User: The target is phosphoglycerate mutase from Bdelloidea: MTKSFSRVHCYFIRHGESEANIQNIYICGQSISCPLTSLGKEQAVLLGKRLKYENMKFDYFLCPTAIRAKQTADIVLEIMNIDTSKLIISNALLEQSQGLWEGMNRLECYTDEIMKKLDELHMEFSAPNGESIRMVQKRAITFLEFYIEQAKKQSIEENREISIVIFSHVHLIRAVLQYYLQSNPKYTWLIKQNNTAISEIVFNQYGISLVKVNDTGHLKFLMPESLEKKLI

The starting nanobody, numbered sequentially rather than by an antibody scheme, is: QVQLVESGGGLVQAGGSLRLSCAASGFTFDNSLFAWFRRAPGKEREFVAYIFERTGTTEYTDSVKGRFTISRDHAKNTVSLQMNSLRPEDTAVYYCAKFDTEEFPGLRYWGQGTRVTVSA

Computed backbone of the complex, before any changes:
């Protein structure tokens, strides 16, 4: 049986630097109200300029409610002359919840005993009343596959490539990449995701390709080398 | 691959000073927290001080405030603890630690420790 041609690109983008990223003694978790720093806004501007220079076109724009991700998306879309009303907002794309640990001192939460549990449980570990990365994966994949399947149908019907951009957070992106690669859960935290980094998965009639992971090329062109190293 | 090696411990009289150093390697500048912990004989490891790499923000446990200073030297890739007005109760093995606070949650790297003995 001959498979119909289809090609769907998913571009995963971690938000720019947030106020929580620079006060990281305290566990942030799923915090919705934490905004970008001025540097985080600059990162988003550089990303937007890169995507515009590359003449990138997107058919779907997915974003969580967290202000840091929304601000990143708004800046990028504005630079690309795309109406921000095209953003589809979903809490399925929120960061891993850290439950009762949110706002607490990281040094007090991540004790030697807890680190041993992390080493044993990997993606199954969760803070009290929080989420494991496996739970994040389930909600993220359920949401994303609705749009990926819609995009595959559209790709066939319109005989063209369809592109989805997803603004989100570090652990959500790790969970999604682990899911599609079926990688060993114990290595999930090794998948680096810098602020505004791009990771790309392509779906076609033959399967799945991981095309990019943690691409920060836009940060290198307009930043001093010492500041560049801080961003990466 | 992250390696932390403490030095500068020793025997000192009460009221004296010591400077501990932690040579850090196996990483580039990142969003990490560096900390000093200590373990007195027969007790559990306790927090002493931290410095946040990106901002230079520091915090100290109450018993060492005003006496101890944590600092970071990016060029030499070291973390230091200047300990002044030492007391016998500061006697402990001091450990340097690096915390990956964002990309590798809860992961801590520990040095082997350096012994500090404060005699009366």
């Amino acid at each position: 049986m001959t498979k119909s041609f289809s090609r769907v690109h998913c571009y995963f983008i971690r938000h720019g630097e947030s106020e929580a990223n620079i006060q990281n003694i305290y566990i942030c978790g799923q915090s919705i109200s934490c905004p970008l720093t001025s540097l985080g806004k600059e990162q988003a501007v550089l990303l937007g300029k890169r995507l515009k220079y590359e003449n990138m076109k997107f058919d779907y724009f997915l974003c969580p409610t967290a202000i840091r991700a929304k601000q990143t998306a708004d800046i990028v879309l504005e630079i690309m002359n795309i109406d921000t009303s095209k953003l589809i907002i979903s809490n399925a794309l929120l960061e891993q919840s850290q439950g009762l640990w949110e706002g607490m001192n990281r040094l007090e939460c991540y004790t030697d005993e807890i680190m041993k549990k992390l080493d044993e449980l990997h993606m199954e570990f969760s803070a009290p009343n929080g989420e494991s990365i496996r739970m994040v994966q389930k909600r993220a994949i359920t949401f994303l596959e609705f749009y990926i399947e819609q995009a595959k149908k559209q790709s066939i019907e319109e005989n063209r490539e369809i592109s989805i951009v997803i603004f989100s957070h570090v652990h959500l992106i790790r969970a999604v990449l682990q899911y599609y690669l079926q990688s060993n859960p114990k290595y999930t935290w090794l998948i680096k995701q810098n602020n505004t980094a791009i990771s790309e998965i392509v779906f076609n009639q033959y399967g799945i390709s991981l095309v990019k992971v943690n691409d920060t090329g836009h940060l290198k062109f307009l930043m001093p080398e010492s500041l560049e190293k801080k961003l990466i | 691959q992250v390696q932390l090696v403490e030095s500068g411990g020793g025997l000192v009289q009460a009221g004296g000073s010591l400077r501990l150093s932690c040579a850090a390697s196996g990483f580039t500048f990142d969003n990490s927290l560096f900390a000093w912990f200590r373990r007195a004989p027969g007790k559990e490891r306790e927090f002493v001080a931290y410095i946040f790499e990106r901002t230079g923000t520091t915090e100290y446990t109450d018993s060492v405030k005003g006496r101890f200073t944590i600092s970071r030297d990016h060029a030499k890739n070291t973390v230091s603890l200047q300990m002044n007005s030492l007391r016998p109760e500061d006697t402990a093995v001091y450990y340097c630690a690096k915390f990956d606070t964002e990309e590798f949650p809860g992961l801590r790297y520990w040095g082997q420790g350096t012994r500090v003995t404060v005699s009366a």

Advisor: All structures and binding effects here are computed predictions, not experimental measurements.

User: How do T55V and P105M in the nanobody change affinity for the target?

Advisor: They are predicted to lower it, so the starting design remains the reference. There, T55 in CDR2 grazes target I22, and P105 in CDR3 rests against target W189. The variant cannot be placed reliably on the target, so its contacts are unknown, and neither substitution can be blamed alone.

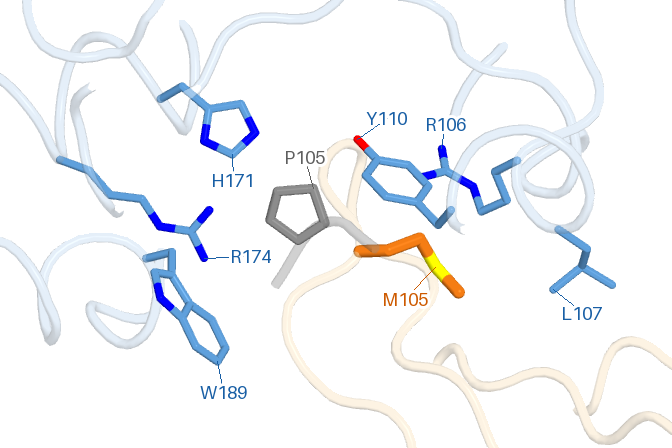
P105M near target Y110 and W189, with the old side chain gray, the new one orange and target residues blue. These views use one predicted model apiece and draw its polar contacts as dashes; some don't hold up in repeat predictions, and the text doesn't count them.

User: Are E103M and F104L likely to harm binding?

Advisor: No, the prediction is neutral, and the reference stays. In CDR3, E103 only brushes target R174, W189 and K192, whereas M103 packs against target L190 and K192. L104 keeps the phenylalanine's contact with target W189 and adds L190. Elsewhere, binder F29 leaves target K230, and binder R54 trades target I22 for K230, so gains and losses may cancel.

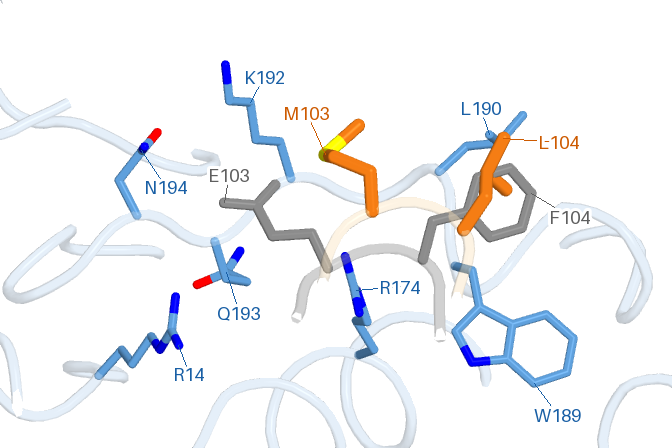
E103M and F104L beside target W189, L190 and K192.

User: How do T55I and T101W alter recognition of the target?

Advisor: Predicted recognition is about the same, so neither is kept. I55 makes fuller contact with target I22, which binder R54 gives up. In CDR3, W101 loses the threonine's hydrogen bond to target N24 but spreads over target N24, I25, R106 and L107. The added packing may just repay what is lost.

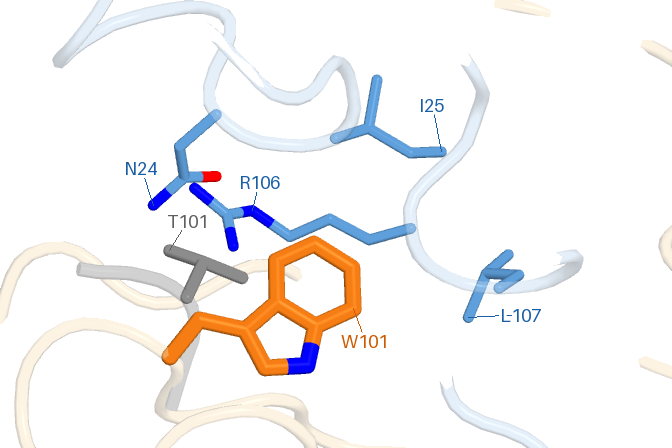
T101W among target N24, I25, R106 and L107.

User: Is the variant with E102L and L107W a stronger binder?

Advisor: No, it is expected to bind about as well, and the reference stands. In CDR3, E102 forms a salt bridge with target R14 and a hydrogen bond to target N21. Leucine's side chain can make neither, though its backbone bonds to target R174. Binder L107 skims target M115, while W107 lies against target L107. The pose shifts and binder R108 gains a salt bridge to target D119, which may help compensate.

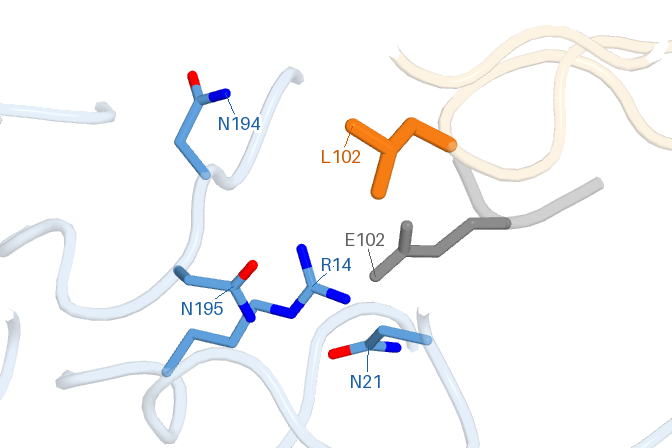
E102L near target R14 and N21.

User: Would T57N and E103Y disrupt binding?

Advisor: No, they enhance predicted binding, and this variant becomes the reference. In CDR2, T57 has no stable contact, and N57 only just reaches target Q23. Y103 replaces the glutamate's glancing contacts with packing against target L190, a hydrophobic residue that plausibly suits a ring better than a charge. The pose also shifts: framework F47 meets target E108, while binder F29 and N31 lose target K230 and N24, respectively. Neither substitution can take sole credit.

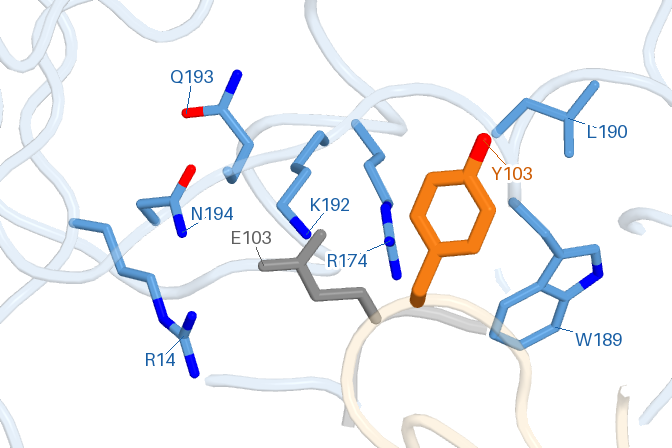
E103Y beside target R174, W189, L190 and K192.

User: What do E53P and R54M do to affinity?

Advisor: They lower the computed affinity and are dropped. CDR2 position 53 has no lasting target contact as either residue. R54, however, forms a salt bridge with target E17, and the uncharged methionine finds no replacement partner. That loss is a likely cause, though proline could also distort the loop.

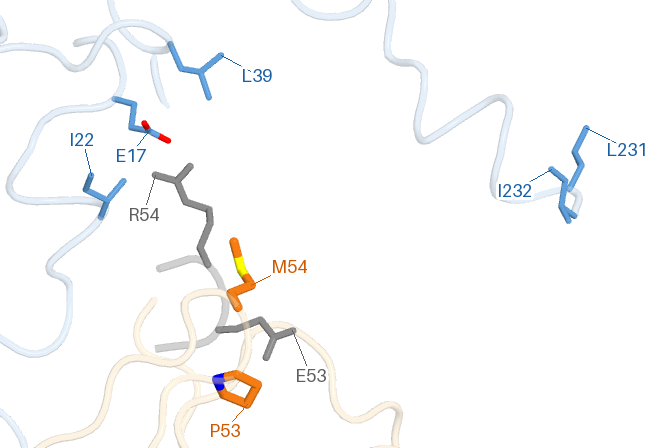
E53P and R54M with target E17, I22 and L39.

User: Is P105R likely to be harmful?

Advisor: Yes, it is predicted to be, so the reference stays. P105 nestles against target Y110, L118 and W189. Arginine keeps L118 and W189 and hydrogen-bonds to target H122 and the L118 backbone, but loses Y110, while binder F47 leaves target E108. The new polar contacts apparently do not make up for proline's compact fit or rigidity.

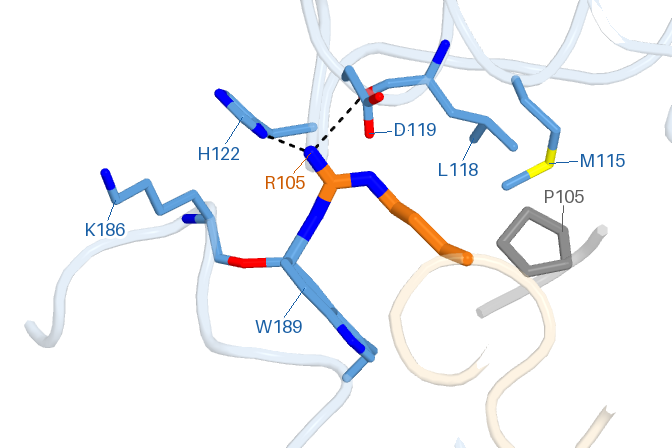
P105R near target L118, H122 and W189, with the old binder laid onto the new pose.

User: How does recognition change when F52L accompanies P105R?

Advisor: In the model it roughly matches the reference, which is retained. In CDR2, F52 lies against target I22 and N24, whereas L52 meets Q23. The pose shifts, with R105 contacting target M115 and forming a salt bridge to target D119. Binder N31 regains its backbone bond to target N24, while binder E59 and F47 lose target Y26 and E108. F52L seems to offset the arginine's cost, perhaps through the altered pose.

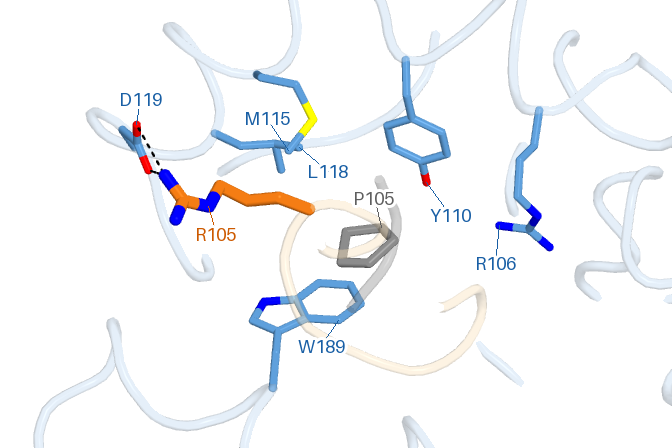
P105R among target M115, L118, D119 and W189.

User: Is the R108K variant a stronger binder?

Advisor: No, it is predicted to be weaker and is set aside. R108 in CDR3 has no steady partner in this reference. Lysine hydrogen-bonds to the backbone of target Y110 and touches target M115, while binder F47 loses target E108. These contacts do not readily explain the decline.

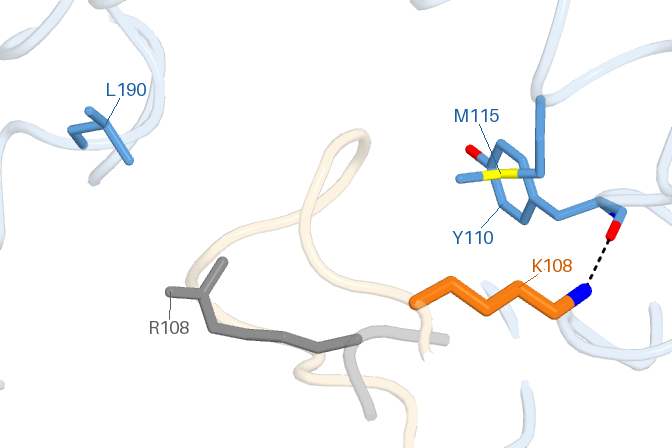
R108K near target Y110, M115 and L190.

User: Would F52L with G106T disrupt binding?

Advisor: No, modelled binding looks undisturbed, and the reference is unchanged. L52 again exchanges target I22 and N24 for Q23. In CDR3, G106 has no persistent contact, and T106 merely brushes target M115. As before, binder N31 recovers its bond to target N24, while binder E59 and F47 part from target Y26 and E108.

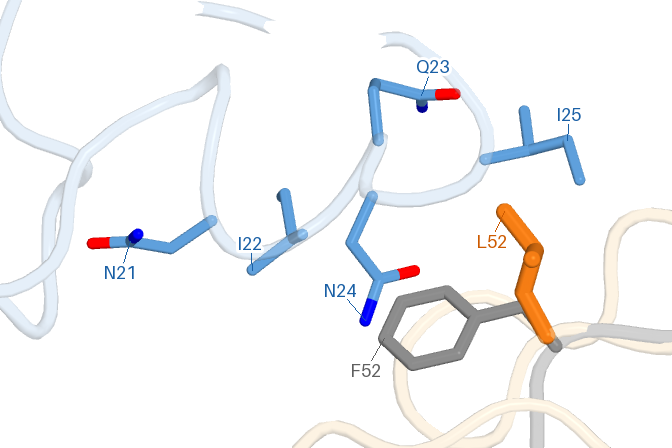
F52L beside target I22, Q23 and N24.

User: How do F29Y and E102Y change affinity?

Advisor: They lower predicted affinity sharply, so neither is kept. F29 in CDR1 has no stable contact in the reference, but E102 pairs with target R14 and bonds through its backbone to target R174. The variant has no reliable pose. A bulky, neutral ring may fit poorly between these arginines, but lost charge alone is a doubtful explanation, since the variant containing E102L holds level. F29Y may also contribute.

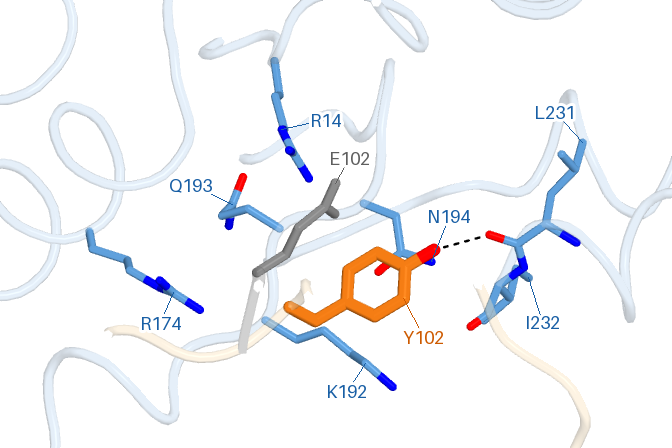
E102Y near target R14, R174 and K192.

User: Is Y103W likely to harm binding?

Advisor: No, it is computed to be neutral, and tyrosine stays. Y103 leans on target L190, whereas tryptophan leans on target K192. This site seems to accept either ring, with one packing partner standing in for the other.

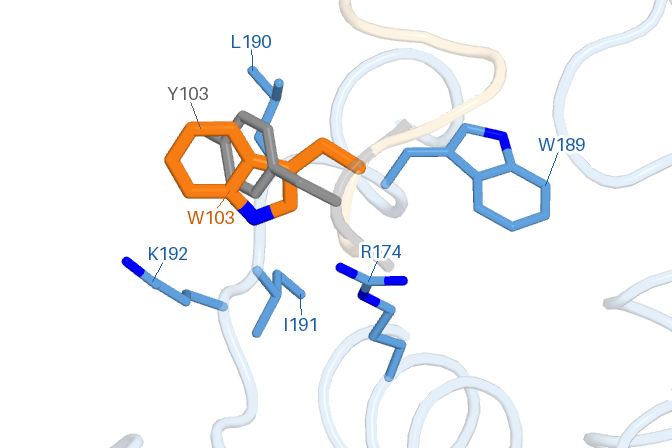
Y103W beside target L190 and K192.

User: How does R108I alter recognition?

Advisor: Predicted recognition becomes much worse, so the reference stands. R108 has no steady target contact to lose, and the variant cannot be positioned with confidence, so contacts offer no explanation. Since lysine also does worse, arginine may support the shape of CDR3 in a way that charge alone cannot.

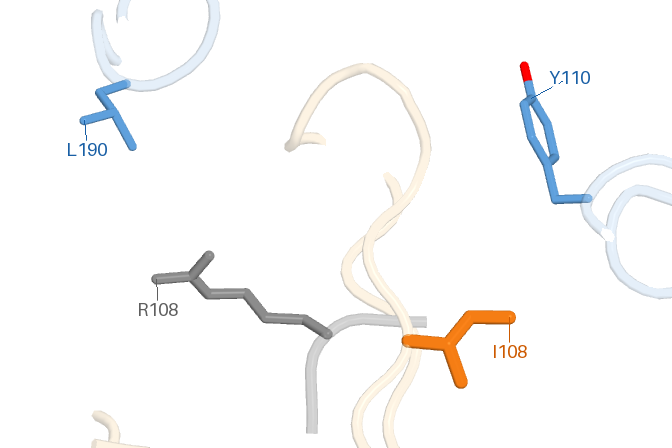
R108I with target Y110 and L190.

User: Is the variant with only G106T a stronger binder?

Advisor: Yes, it is predicted to be much stronger and becomes the reference. Where glycine has no stable contact, threonine packs against target W189. Binder F104 also gains target R106 and L107, and framework R45 reaches target D112. The small, branched side chain may both fill space and restrain the loop. The same substitution brings no gain alongside F52L, which suggests that its benefit depends on keeping F52.

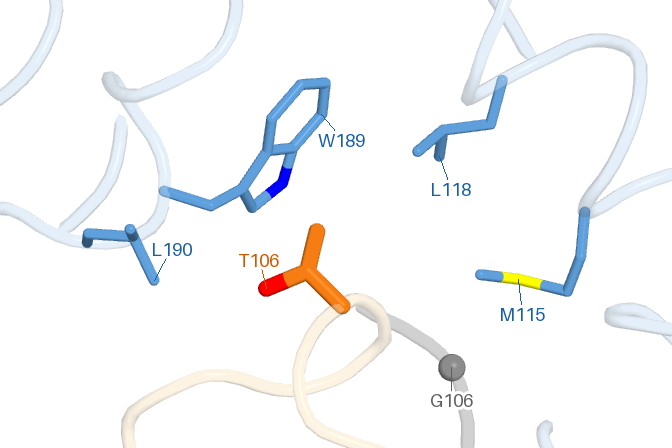
G106T near target M115, W189 and L190, with the old binder laid onto the new pose.

User: Would P105Y disrupt binding?

Advisor: Yes, predicted binding suffers severely, and proline stays. In this reference, P105 sits against target Y110, M115 and L118. Tyrosine hydrogen-bonds to target Q98 and Y110 and reaches target H171 and W189, but leaves M115. Its neighbours rearrange too: despite some new contacts, binder E102 loses its backbone bond to target R174, and binder Y103 and L107 both lose target L190. The large ring probably gains its contacts at the expense of the whole loop's fit.

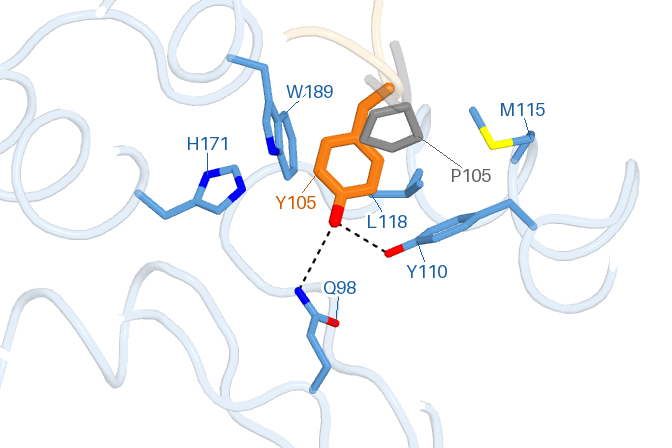
P105Y among target Q98, Y110, L118, H171 and W189.

User: How do D30S and T101I change affinity?

Advisor: They are expected to raise it, and this variant becomes the reference. In CDR1, D30 grazes target K230 and S30 grazes target L231. At position 101, threonine's faint contact with target N24 and R106 becomes firmer packing with isoleucine, which is similarly branched but larger and nonpolar. That is the more visible change, although no variant separates the two substitutions.

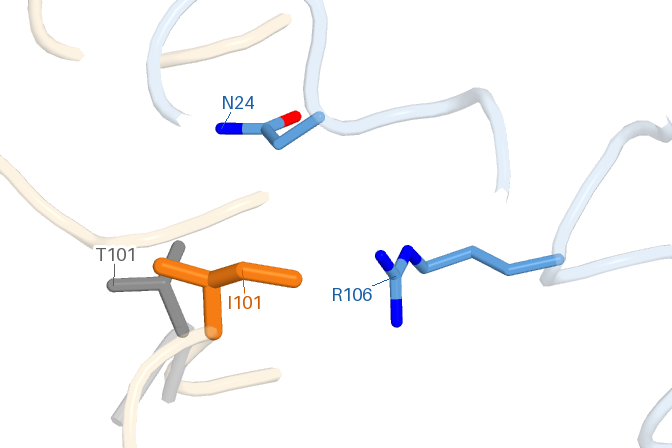
T101I beside target N24 and R106.

User: Are R54N and N57F likely to be harmful?

Advisor: Yes, the predicted harm is large, and both are rejected. N54 loses the arginine's salt bridge to target E17, and F57 loses the asparagine's light touch on target I22 and Q23. Binder Y50 and F52 also lose target N24, and binder F47 loses target N105, suggesting that the CDR2 side loosens more widely.

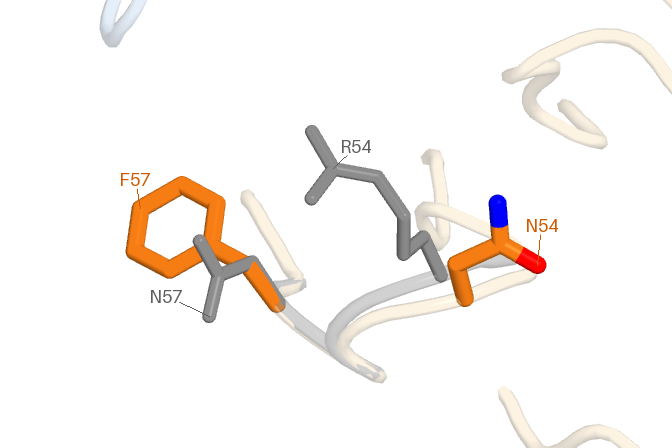
R54N and N57F, with the old binder laid onto the new pose and no target residue close enough to draw.

User: Which design is best overall, and what does this target want from a binder?

Advisor: The best carries D30S, T57N, T101I, E103Y and G106T, and is predicted to bind far better than the start, with a confidently modelled interface: QVQLVESGGGLVQAGGSLRLSCAASGFTFSNSLFAWFRRAPGKEREFVAYIFERTGNTEYTDSVKGRFTISRDHAKNTVSLQMNSLRPEDTAVYYCAKFDIEYFPTLRYWGQGTRVTVSA

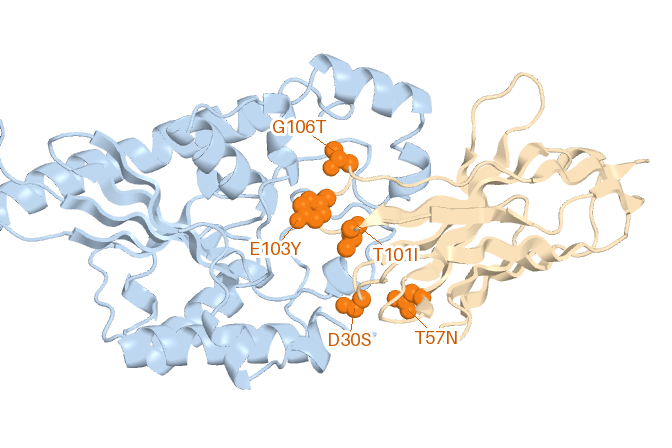
The final complex, with the target pale blue, the binder pale orange and side chains that differ from the start as orange spheres.

The predictions favor a closely fitting CDR3. They suggest a branched, nonpolar residue at 101 against target N24 and R106, and an aromatic at 103 against target L190 and K192. Proline suits 105, among target Y110, M115, L118 and W189, and threonine at 106, against W189, gives the clearest gain from a single substitution. Binder E102 pairs with target R14, and arginine is preferred at 108, where it bonds to the target Y110 backbone in the final model.

Outside CDR3, they favor R54 opposite target E17 and the F52 ring against target N24. The binder's aromatic F37, F47 and Y50 join F99 and F104 around target L107, while framework R39 and R45 form salt bridges with target D112.

The predictions argue against replacing R54 or R108, putting large side chains at 105, or combining F29Y with E102Y. Extra contacts at one position are a poor guide when the rest of the interface gives way to make them.